# Changing a minibinder against a Knr4/Smi1-like protein

The target was a Knr4/Smi1-like domain-containing protein from Rhodobacterales.

Target sequence: MFKDKDWHVQIGAAPTELDDLMAASGNSLPDDYLSFLSMSNGGEGPLSIDPLNLVLDDAAFVAETMRAGTFATFFPGLIVIGSNGAGEAIAFDFRRGEANGIVYFDVTNSDLSESIQPLAASFTELMSLVNPREA

Starting binder sequence: SKREEALKLLGEFLMIIRENRDKIDLKKMVDVVVMLMDLIREYRDPKKKEEILKDLEEIKEIIRKHVKDEEVRKKFINVIDKIIEIVKKQN

Computed backbone of the complex, before any changes:
């Protein structure tokens, strides 16, 4: 996944951290995302398209934001998994009851439906947008 | 956990922004949200406690300088004060 990418890797998530995240999310999160966290529990890399950067949150942090309701109150149906490090969140889109790709949005925007931008069809596609590593 | 409590307060902070966007400088408040997220991520490093408290006081000064509506300013300050209390109780 990240071997030829400009990705600042982290130590993979422990099974207990993944279990906690799955419990917090009601087992709704895609397998390719969970598999990635087992290899790199968060990390960071530049994207080739807007929002130009991905700062991926670790499993524990995502689980904590879900339990805290940090984003759910005003962005219902979105599960935030990271940001661009500059005020745009990156999230799985569950607004229609099931996973429907990955979006990004300005965390301060009050117009949910107009402000949410498509980013990738899947987590695997999102990671394909990370810039290549220089040889 | 204490970080979950801080993340609940961050959610309240975001709601204040959403409810009052016509009375605030959104670009400045995005900067504040990014700062808060970073501080909450660092919460568990006890070596950074005094640094985090100092940065939270600086956030309060940014809010006082840039949020002119008294009621909105008080709402923001109240949330930051609650986060400060959480950080002070850790350790």
């Amino acid at each position: 996944m990240f071997k030829d990418k400009d990705w600042h890797v982290q130590i993979g998530a422990a099974p207990t951290e993944l279990d906690d995240l799955m419990a917090a999310s009601g087992n709704s999160l895609p397998d390719d995302y969970l598999s990635f966290l087992s290899m790199s529990n968060g990390g960071e890399g530049p994207l080739s398209i807007d929002p130009l950067n991905l700062v991926l949150d670790d499993a524990a942090f995502v689980a904590e934001t879900m339990r805290a309701g940090t984003f759910a109150t005003f962005f219902p149906g979105l599960i935030v998994i990271g940001s661009n490090g500059a005020g745009e969140a990156i999230a799985f889109d569950f607004r229609r009851g099931e996973a429907n790709g990955i979006v990004y949005f300005d965390v301060t925007n009050s117009d949910l439906s107009e402000s949410i931008q498509p980013l990738a069809a899947s987590f695997t596609e999102l990671m394909s947008l990370v810039n290549p590593r220089e040889a | 956990s204490k970080r979950e409590e801080a993340l609940k307060l961050l959610g309240e902070f975001l709601m204040i922004i959403r409810e009052n966007r016509d009375k605030i400088d959104l670009k400045k408040m995005v900067d504040v949200v990014v700062m808060l997220m970073d501080l909450i991520r660092e919460y568990r490093d006890p070596k950074k406690k005094e640094e985090i408290l100092k940065d939270l006081e600086e956030i309060k000064e940014i809010i006082r300088k840039h949020v002119k509506d008294e009621e909105v300013r008080k709402k923001f300050i109240n949330v930051i004060d609650k986060i400060i209390e959480i950080v002070k109780k850790q350790n």

All structures and binding outcomes here were predicted by computer, and none was measured experimentally.

## R21K

In the predictions, R21K appeared neutral for binding. R21, on the binder's first helix, had only grazed target N109 and S110, whereas lysine hydrogen-bonded to target S110 and the backbone of T108. Such bonds may add little when they must compete with water. The starting binder remained the best design so far.

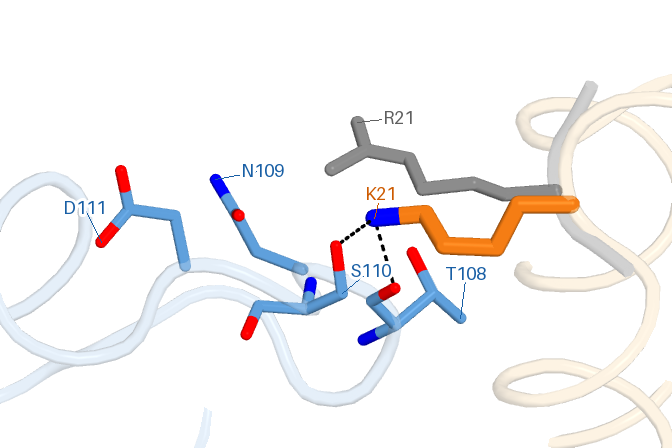
R21K beside target T108, N109, S110 and D111, with the old side chain gray, the new one orange and target residues blue. Each close-up shows one of several predicted models, with close polar atoms joined by dashes; a bond that most other predictions lack is treated as absent in the text.

## S1I and L14F

Together, S1I and L14F produced weaker predicted binding and were dropped. At the binder's N-terminus, isoleucine lost serine's faint contact with target E64. In the first helix, L14 had rested against target F71 and F74, while phenylalanine met F71 and V107. The rigid ring may have fitted this hydrophobic patch less well, but neither change was tested alone.

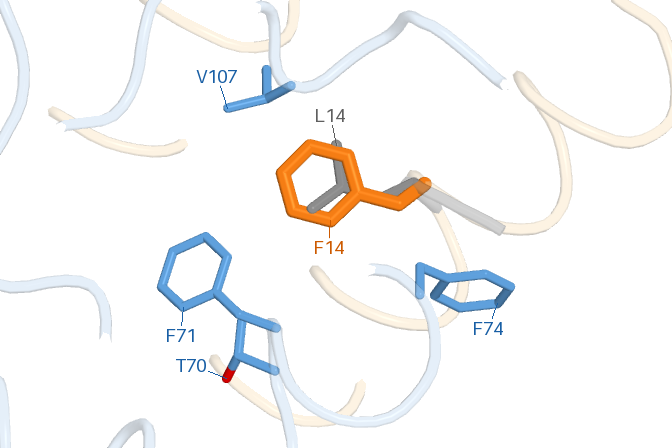
L14F with target T70, F71, F74 and V107.

## L7N and L14Y

With L7N and L14Y, predicted affinity fell sharply. L7, in the binder's first helix, had nestled against target F61, E64 and T65, with a backbone hydrogen bond to T70. The variant could not be placed reliably on the target, so its contacts were unknown. Both changes brought polar groups to positions that had touched aromatic rings, a plausible cost. Both leucines stayed.

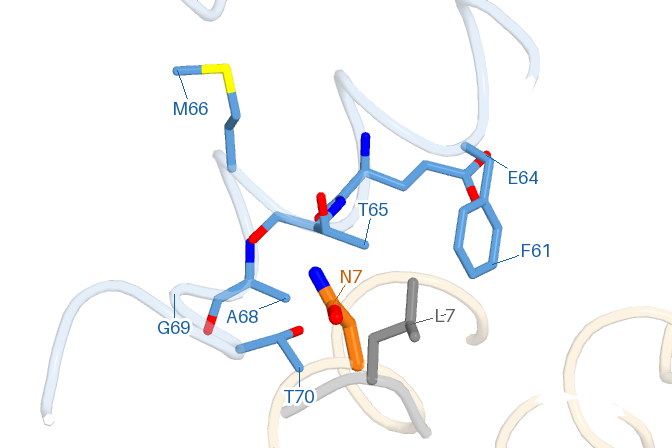
L7N, overlaid on the earlier design's pose, with target F61, E64, T65, A68 and T70.

## L7H and M37F

For modelled binding, the pairing of L7H and M37F was very harmful. M37, on the binder's second helix, had touched target F61 and F71, so it shared F61 with L7. No dependable complex emerged, and the variant was discarded. Putting two rings in place of aliphatic chains may have crowded that surface.

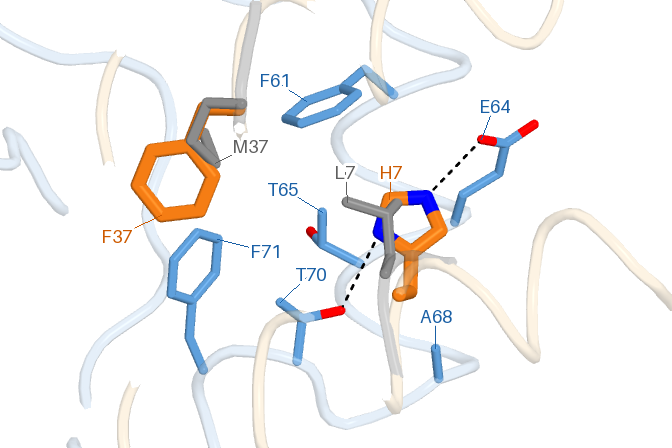
L7H and M37F near target F61, E64, T65, T70 and F71.

## R3I and L7Y

According to the calculations, R3I with L7Y severely compromised binding and was not kept. R3, early in the binder's first helix, had formed a salt bridge with target E64, which isoleucine could not do. Tyrosine also needed more room than L7. Either could have mattered, since the binding arrangement became too uncertain to interpret.

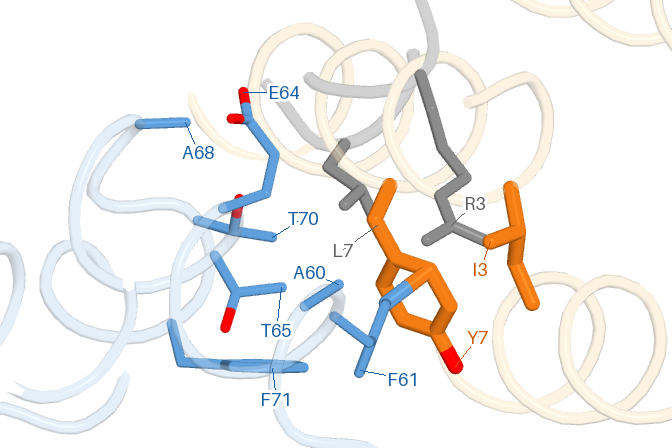
L7Y and R3I near target A60, F61, E64, T65 and T70.

## M37F and R41F

What M37F and R41F produced was much weaker predicted binding, with no trustworthy placement on the target. R41, a turn along the second helix from M37, had lain against target F61 and paired with D57. Phenylalanine could offer hydrophobic surface but no charge, so the lost salt bridge and the bulk of two neighboring rings were both possible causes. The pair was rejected.

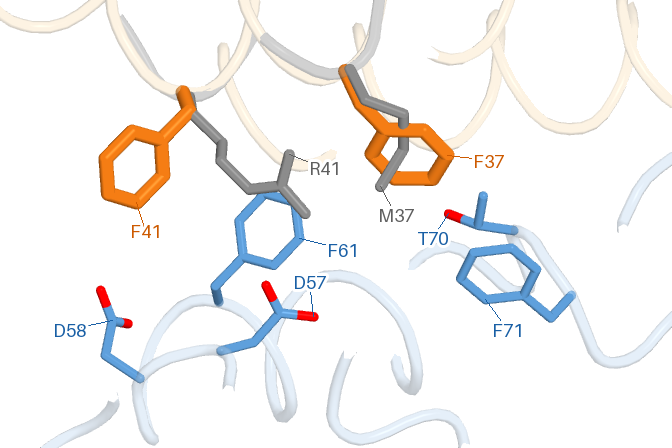
M37F and R41F, overlaid on the earlier design's pose, with target D57, D58, F61 and F71.

## E4W and R44W

Computed affinity dropped steeply with E4W and R44W. E4, in the binder's first helix, had formed a salt bridge with target R67, and the binder's loop residue R44 had formed one with target E64. Large, neutral tryptophans could replace neither, which may explain why the complex was not convincingly modelled. The starting binder was still the best design so far.

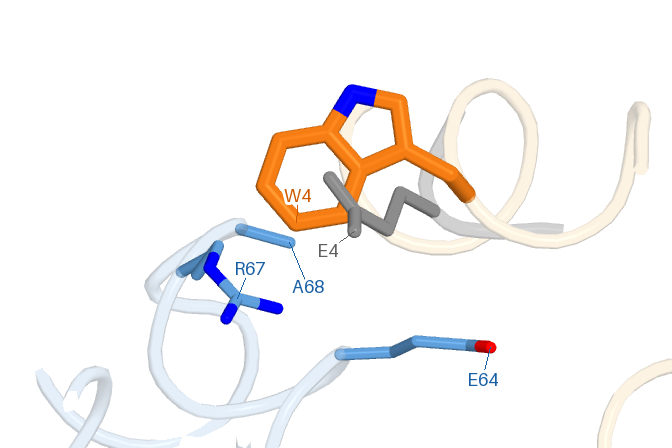
E4W beside target E64, R67 and A68.

## M37Q

For predicted binding, M37Q was beneficial, and the variant became the best design so far. Methionine had leaned on target F61 and F71, whereas glutamine only brushed F71. Elsewhere, binder R18 gained a hydrogen bond to the backbone of target V107. The local contacts did not explain the gain, though easing contact here may have let the binder settle better against that target loop.

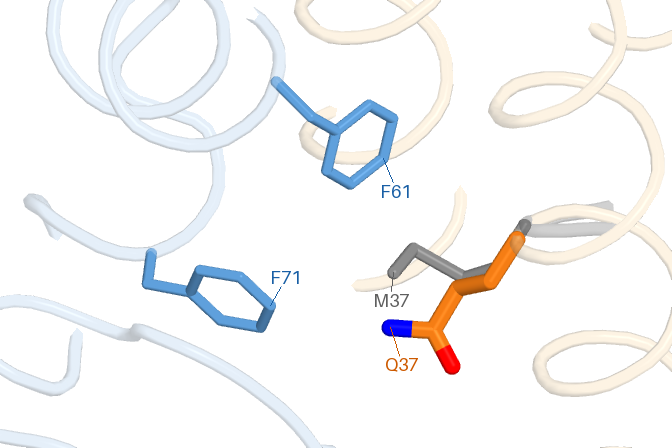
M37Q with target F61 and F71.

## M15I and R18H

In the models, M15I with R18H appeared to boost binding, and both first-helix changes joined M37Q in the best design so far. Isoleucine kept methionine's contacts with target T73 and F74. R18 had touched target F74, F75 and S110 and hydrogen-bonded to the backbone of V107 and N109.

Histidine gave up the N109 bond but kept the rest, added contact with target T108 and N109, and hydrogen-bonded to S110. A compact polar ring plausibly suited this meeting of aromatic side chains and a polar loop, although its contribution was not separated from that of M15I.

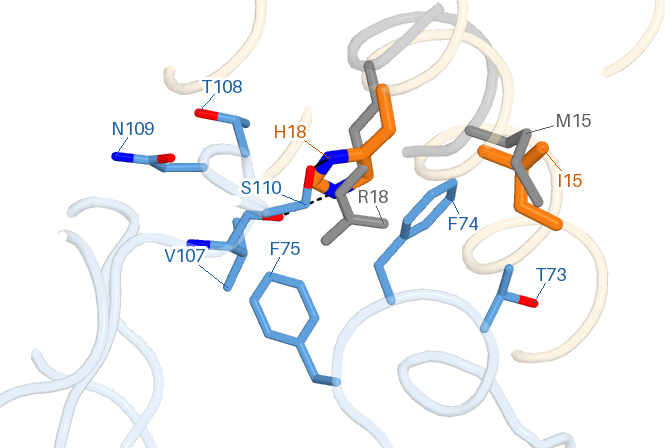
R18H and M15I with target T73, F74, F75 and V107 through S110.

## R21P and V34I

The result of R21P with V34I was weaker predicted binding, so neither was kept. R21 by now hydrogen-bonded to the backbone of target T108, and proline lost that contact. On the second helix, V34 had touched target G85 and A86, while isoleucine met A86 and G87. Binder H18 also lost its hold on target S110 and gained a bond to the N109 backbone. Proline may have distorted the helix carrying H18, or the larger isoleucine may have shifted the fit.

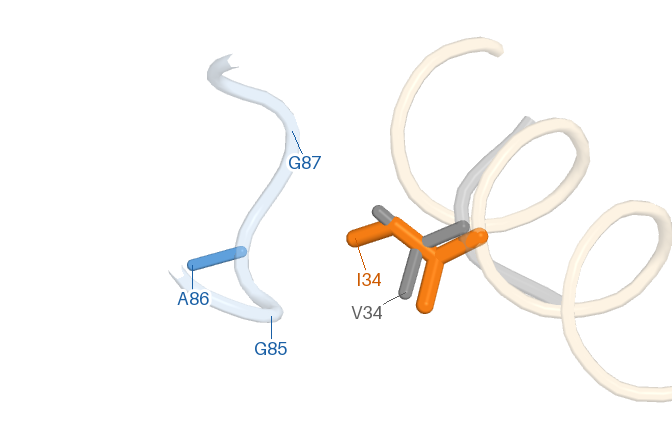
V34I against target G85, A86 and G87.

## V30L

With V30L, predicted affinity stayed about level. V30, on the binder's second helix, had touched target T108, and leucine reached G87 as well. Extra hydrophobic surface apparently offered little beside these small loop residues, and valine was retained.

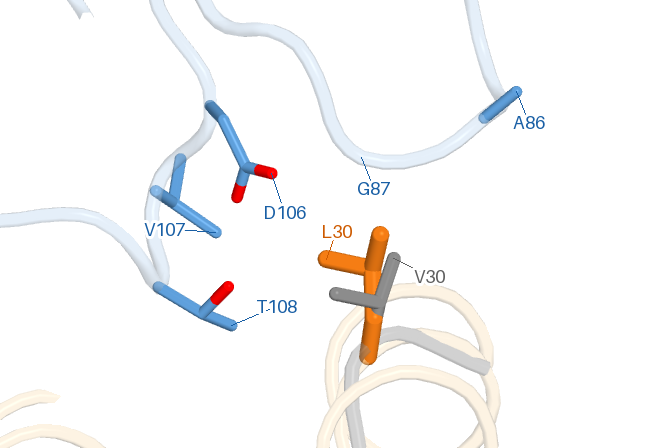
V30L near target A86, G87, D106, V107 and T108.

## R3K

For computed binding, R3K was harmful and was set aside. Lysine still lay against target F61 and E64 but lost arginine's salt bridge to E64, and binder E4 lost contact with target A68. Positive charge alone was apparently not enough, perhaps because the bridge needed arginine's longer reach and broad guanidinium group.

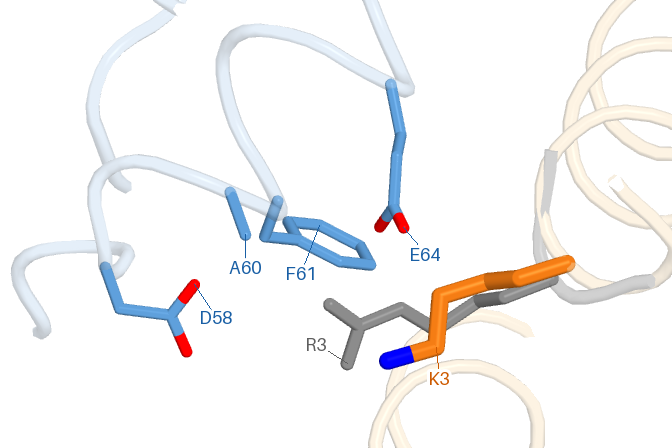
R3K with target D58, A60, F61 and E64.

## E4Q and L7F

The calculations suggested that E4Q with L7F badly compromised binding, and they left the binder's position unresolved. Glutamine removed the charge that had paired with target R67, while phenylalanine enlarged the side chain facing target E64 and T65. The variant was dropped. Every replacement of L7 had fared poorly, but always alongside another change.

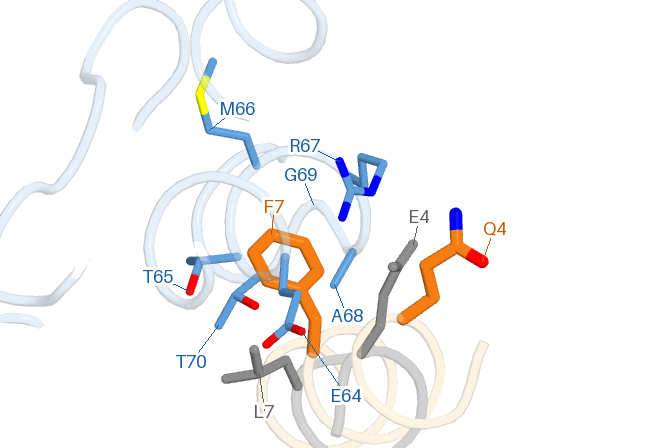
L7F and E4Q, overlaid on the earlier design's pose, with target E64 through T70.

## L10D and V34L

Combining L10D and V34L produced much weaker modelled binding, and both were discarded. Aspartate still touched target T70, as L10 had from the first helix. Leucine at 34 traded target G85 for G87, as isoleucine had, and binder E4 lost contact with target E64. These modest shifts did not explain so large a loss. Partly burying a charge at position 10 was one possible cause, and crowding at 34 another.

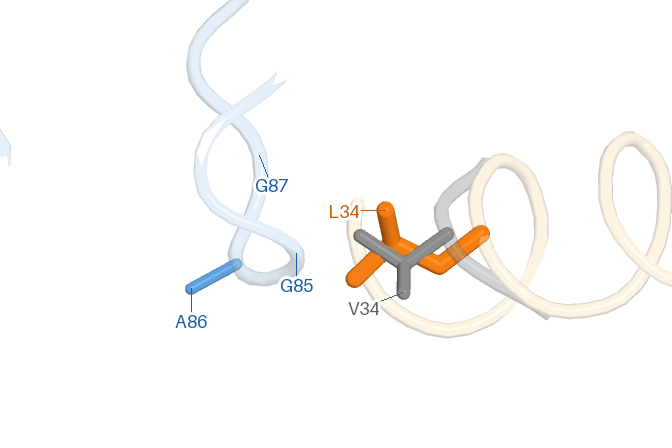
V34L against target G85, A86 and G87.

## I15N

Predicted affinity was essentially unchanged by I15N. Asparagine touched target T73 and F74 just as isoleucine had, suggesting that this position did not need a hydrophobic side chain. I15 stayed in the best design so far.

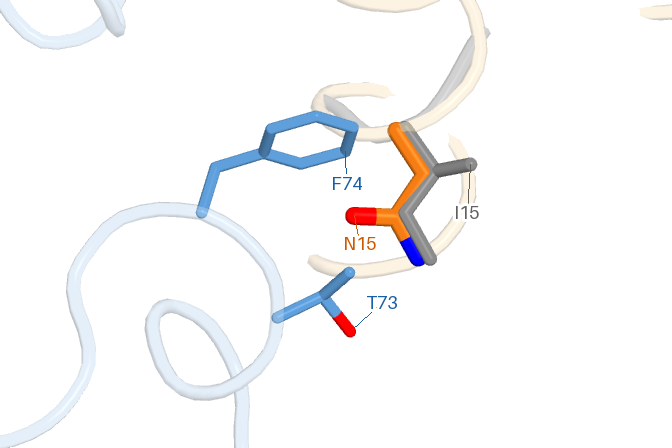
I15N beside target T73 and F74.

## E4R

For predicted binding, E4R was very harmful and was rejected. Glutamate had contacted target E64, R67 and A68 and formed the salt bridge to R67. With arginine, no credible bound arrangement was found. Reversing the charge probably turned attraction to R67 into repulsion, and losing that attraction could also have contributed to the results with E4W and E4Q.

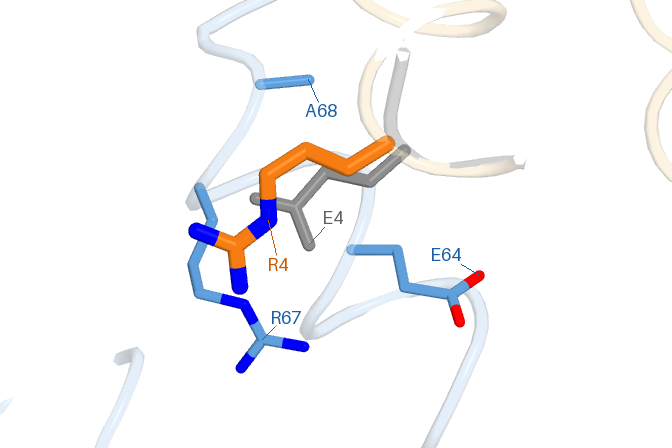
E4R, overlaid on the earlier design's pose, with target E64, R67 and A68.

## R3K and R41I

In the predictions, R3K with R41I appeared to compromise binding severely, leaving no reliable complex to inspect. R3K alone had cost the bridge to target E64, and isoleucine at 41 could not pair with target D57. The loss exceeded that of R3K alone, suggesting that R41 mattered too. Both arginines were retained.

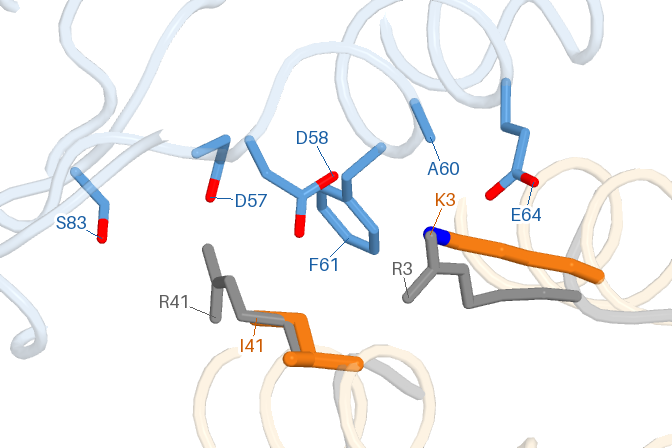
R3K and R41I, overlaid on the earlier design's pose, with target D57, D58, F61 and E64.

## R21N

R21N left modelled binding about the same and was not adopted. The shorter asparagine lost arginine's hydrogen bond to the backbone of target T108, but binder H18 gained one to that residue, perhaps compensating. As with lysine, position 21 tolerated another polar side chain.

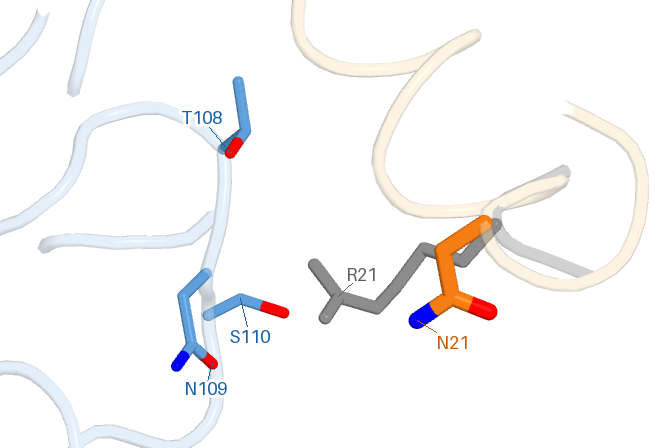
R21N near target T108, N109 and S110.

## V30K and I80V

With V30K and I80V, predicted affinity rose, and both changes were kept. Lysine reached target G87 and T108, as leucine had, but also formed a salt bridge with D106. Position 80, in the binder's fourth helix, had no lasting target contact before or after. The salt bridge was the likelier explanation, though an indirect effect of I80V could not be excluded.

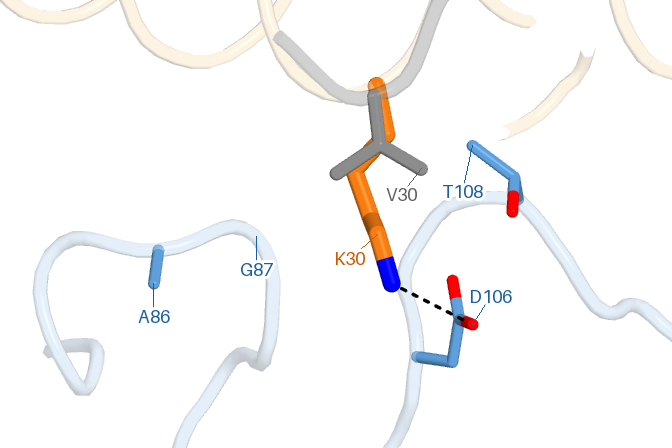
V30K with target A86, G87, D106 and T108.

## The final design

The best design overall carried M15I, R18H, V30K, M37Q and I80V. It was predicted to bind far better than the starting binder, and its interface was modelled with confidence.

Final binder sequence: SKREEALKLLGEFLIIIHENRDKIDLKKMKDVVVMLQDLIREYRDPKKKEEILKDLEEIKEIIRKHVKDEEVRKKFINVVDKIIEIVKKQN

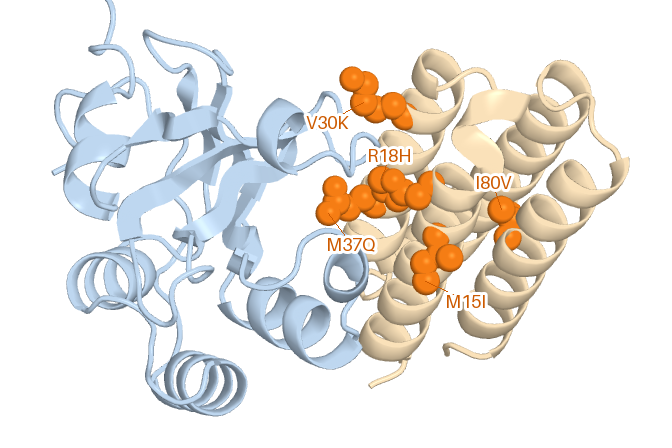
The whole final complex, with the target pale blue, the binder pale orange and side chains that differ from the start as orange spheres.

## What this target wants from a binder

The predictions favored matched charges around a hydrophobic patch. Binder R3 and R44 paired with target E64, binder E4 with target R67, binder R41 with target D57, and binder K30 with target D106. Single changes gave the clearest support for arginine at 3 and glutamate at 4.

On the patch around target F61, T70 and F71, the predictions favored keeping leucines at binder positions 7, 10 and 14, with valine at 34 against target A86, though all this evidence came from paired changes. Glutamine was preferred to methionine at 37 despite making less contact. The favored design also used H18 to link target F74 and F75 with the V107–S110 loop, while binder positions 15 and 21 tolerated polar alternatives.

The predictions argued against breaking the salt bridges, especially by charge reversal at binder position 4. More tentatively, they disfavored aromatic rings at 7, 14 and 37, a negative charge at 10, larger side chains at 34 and proline at 21.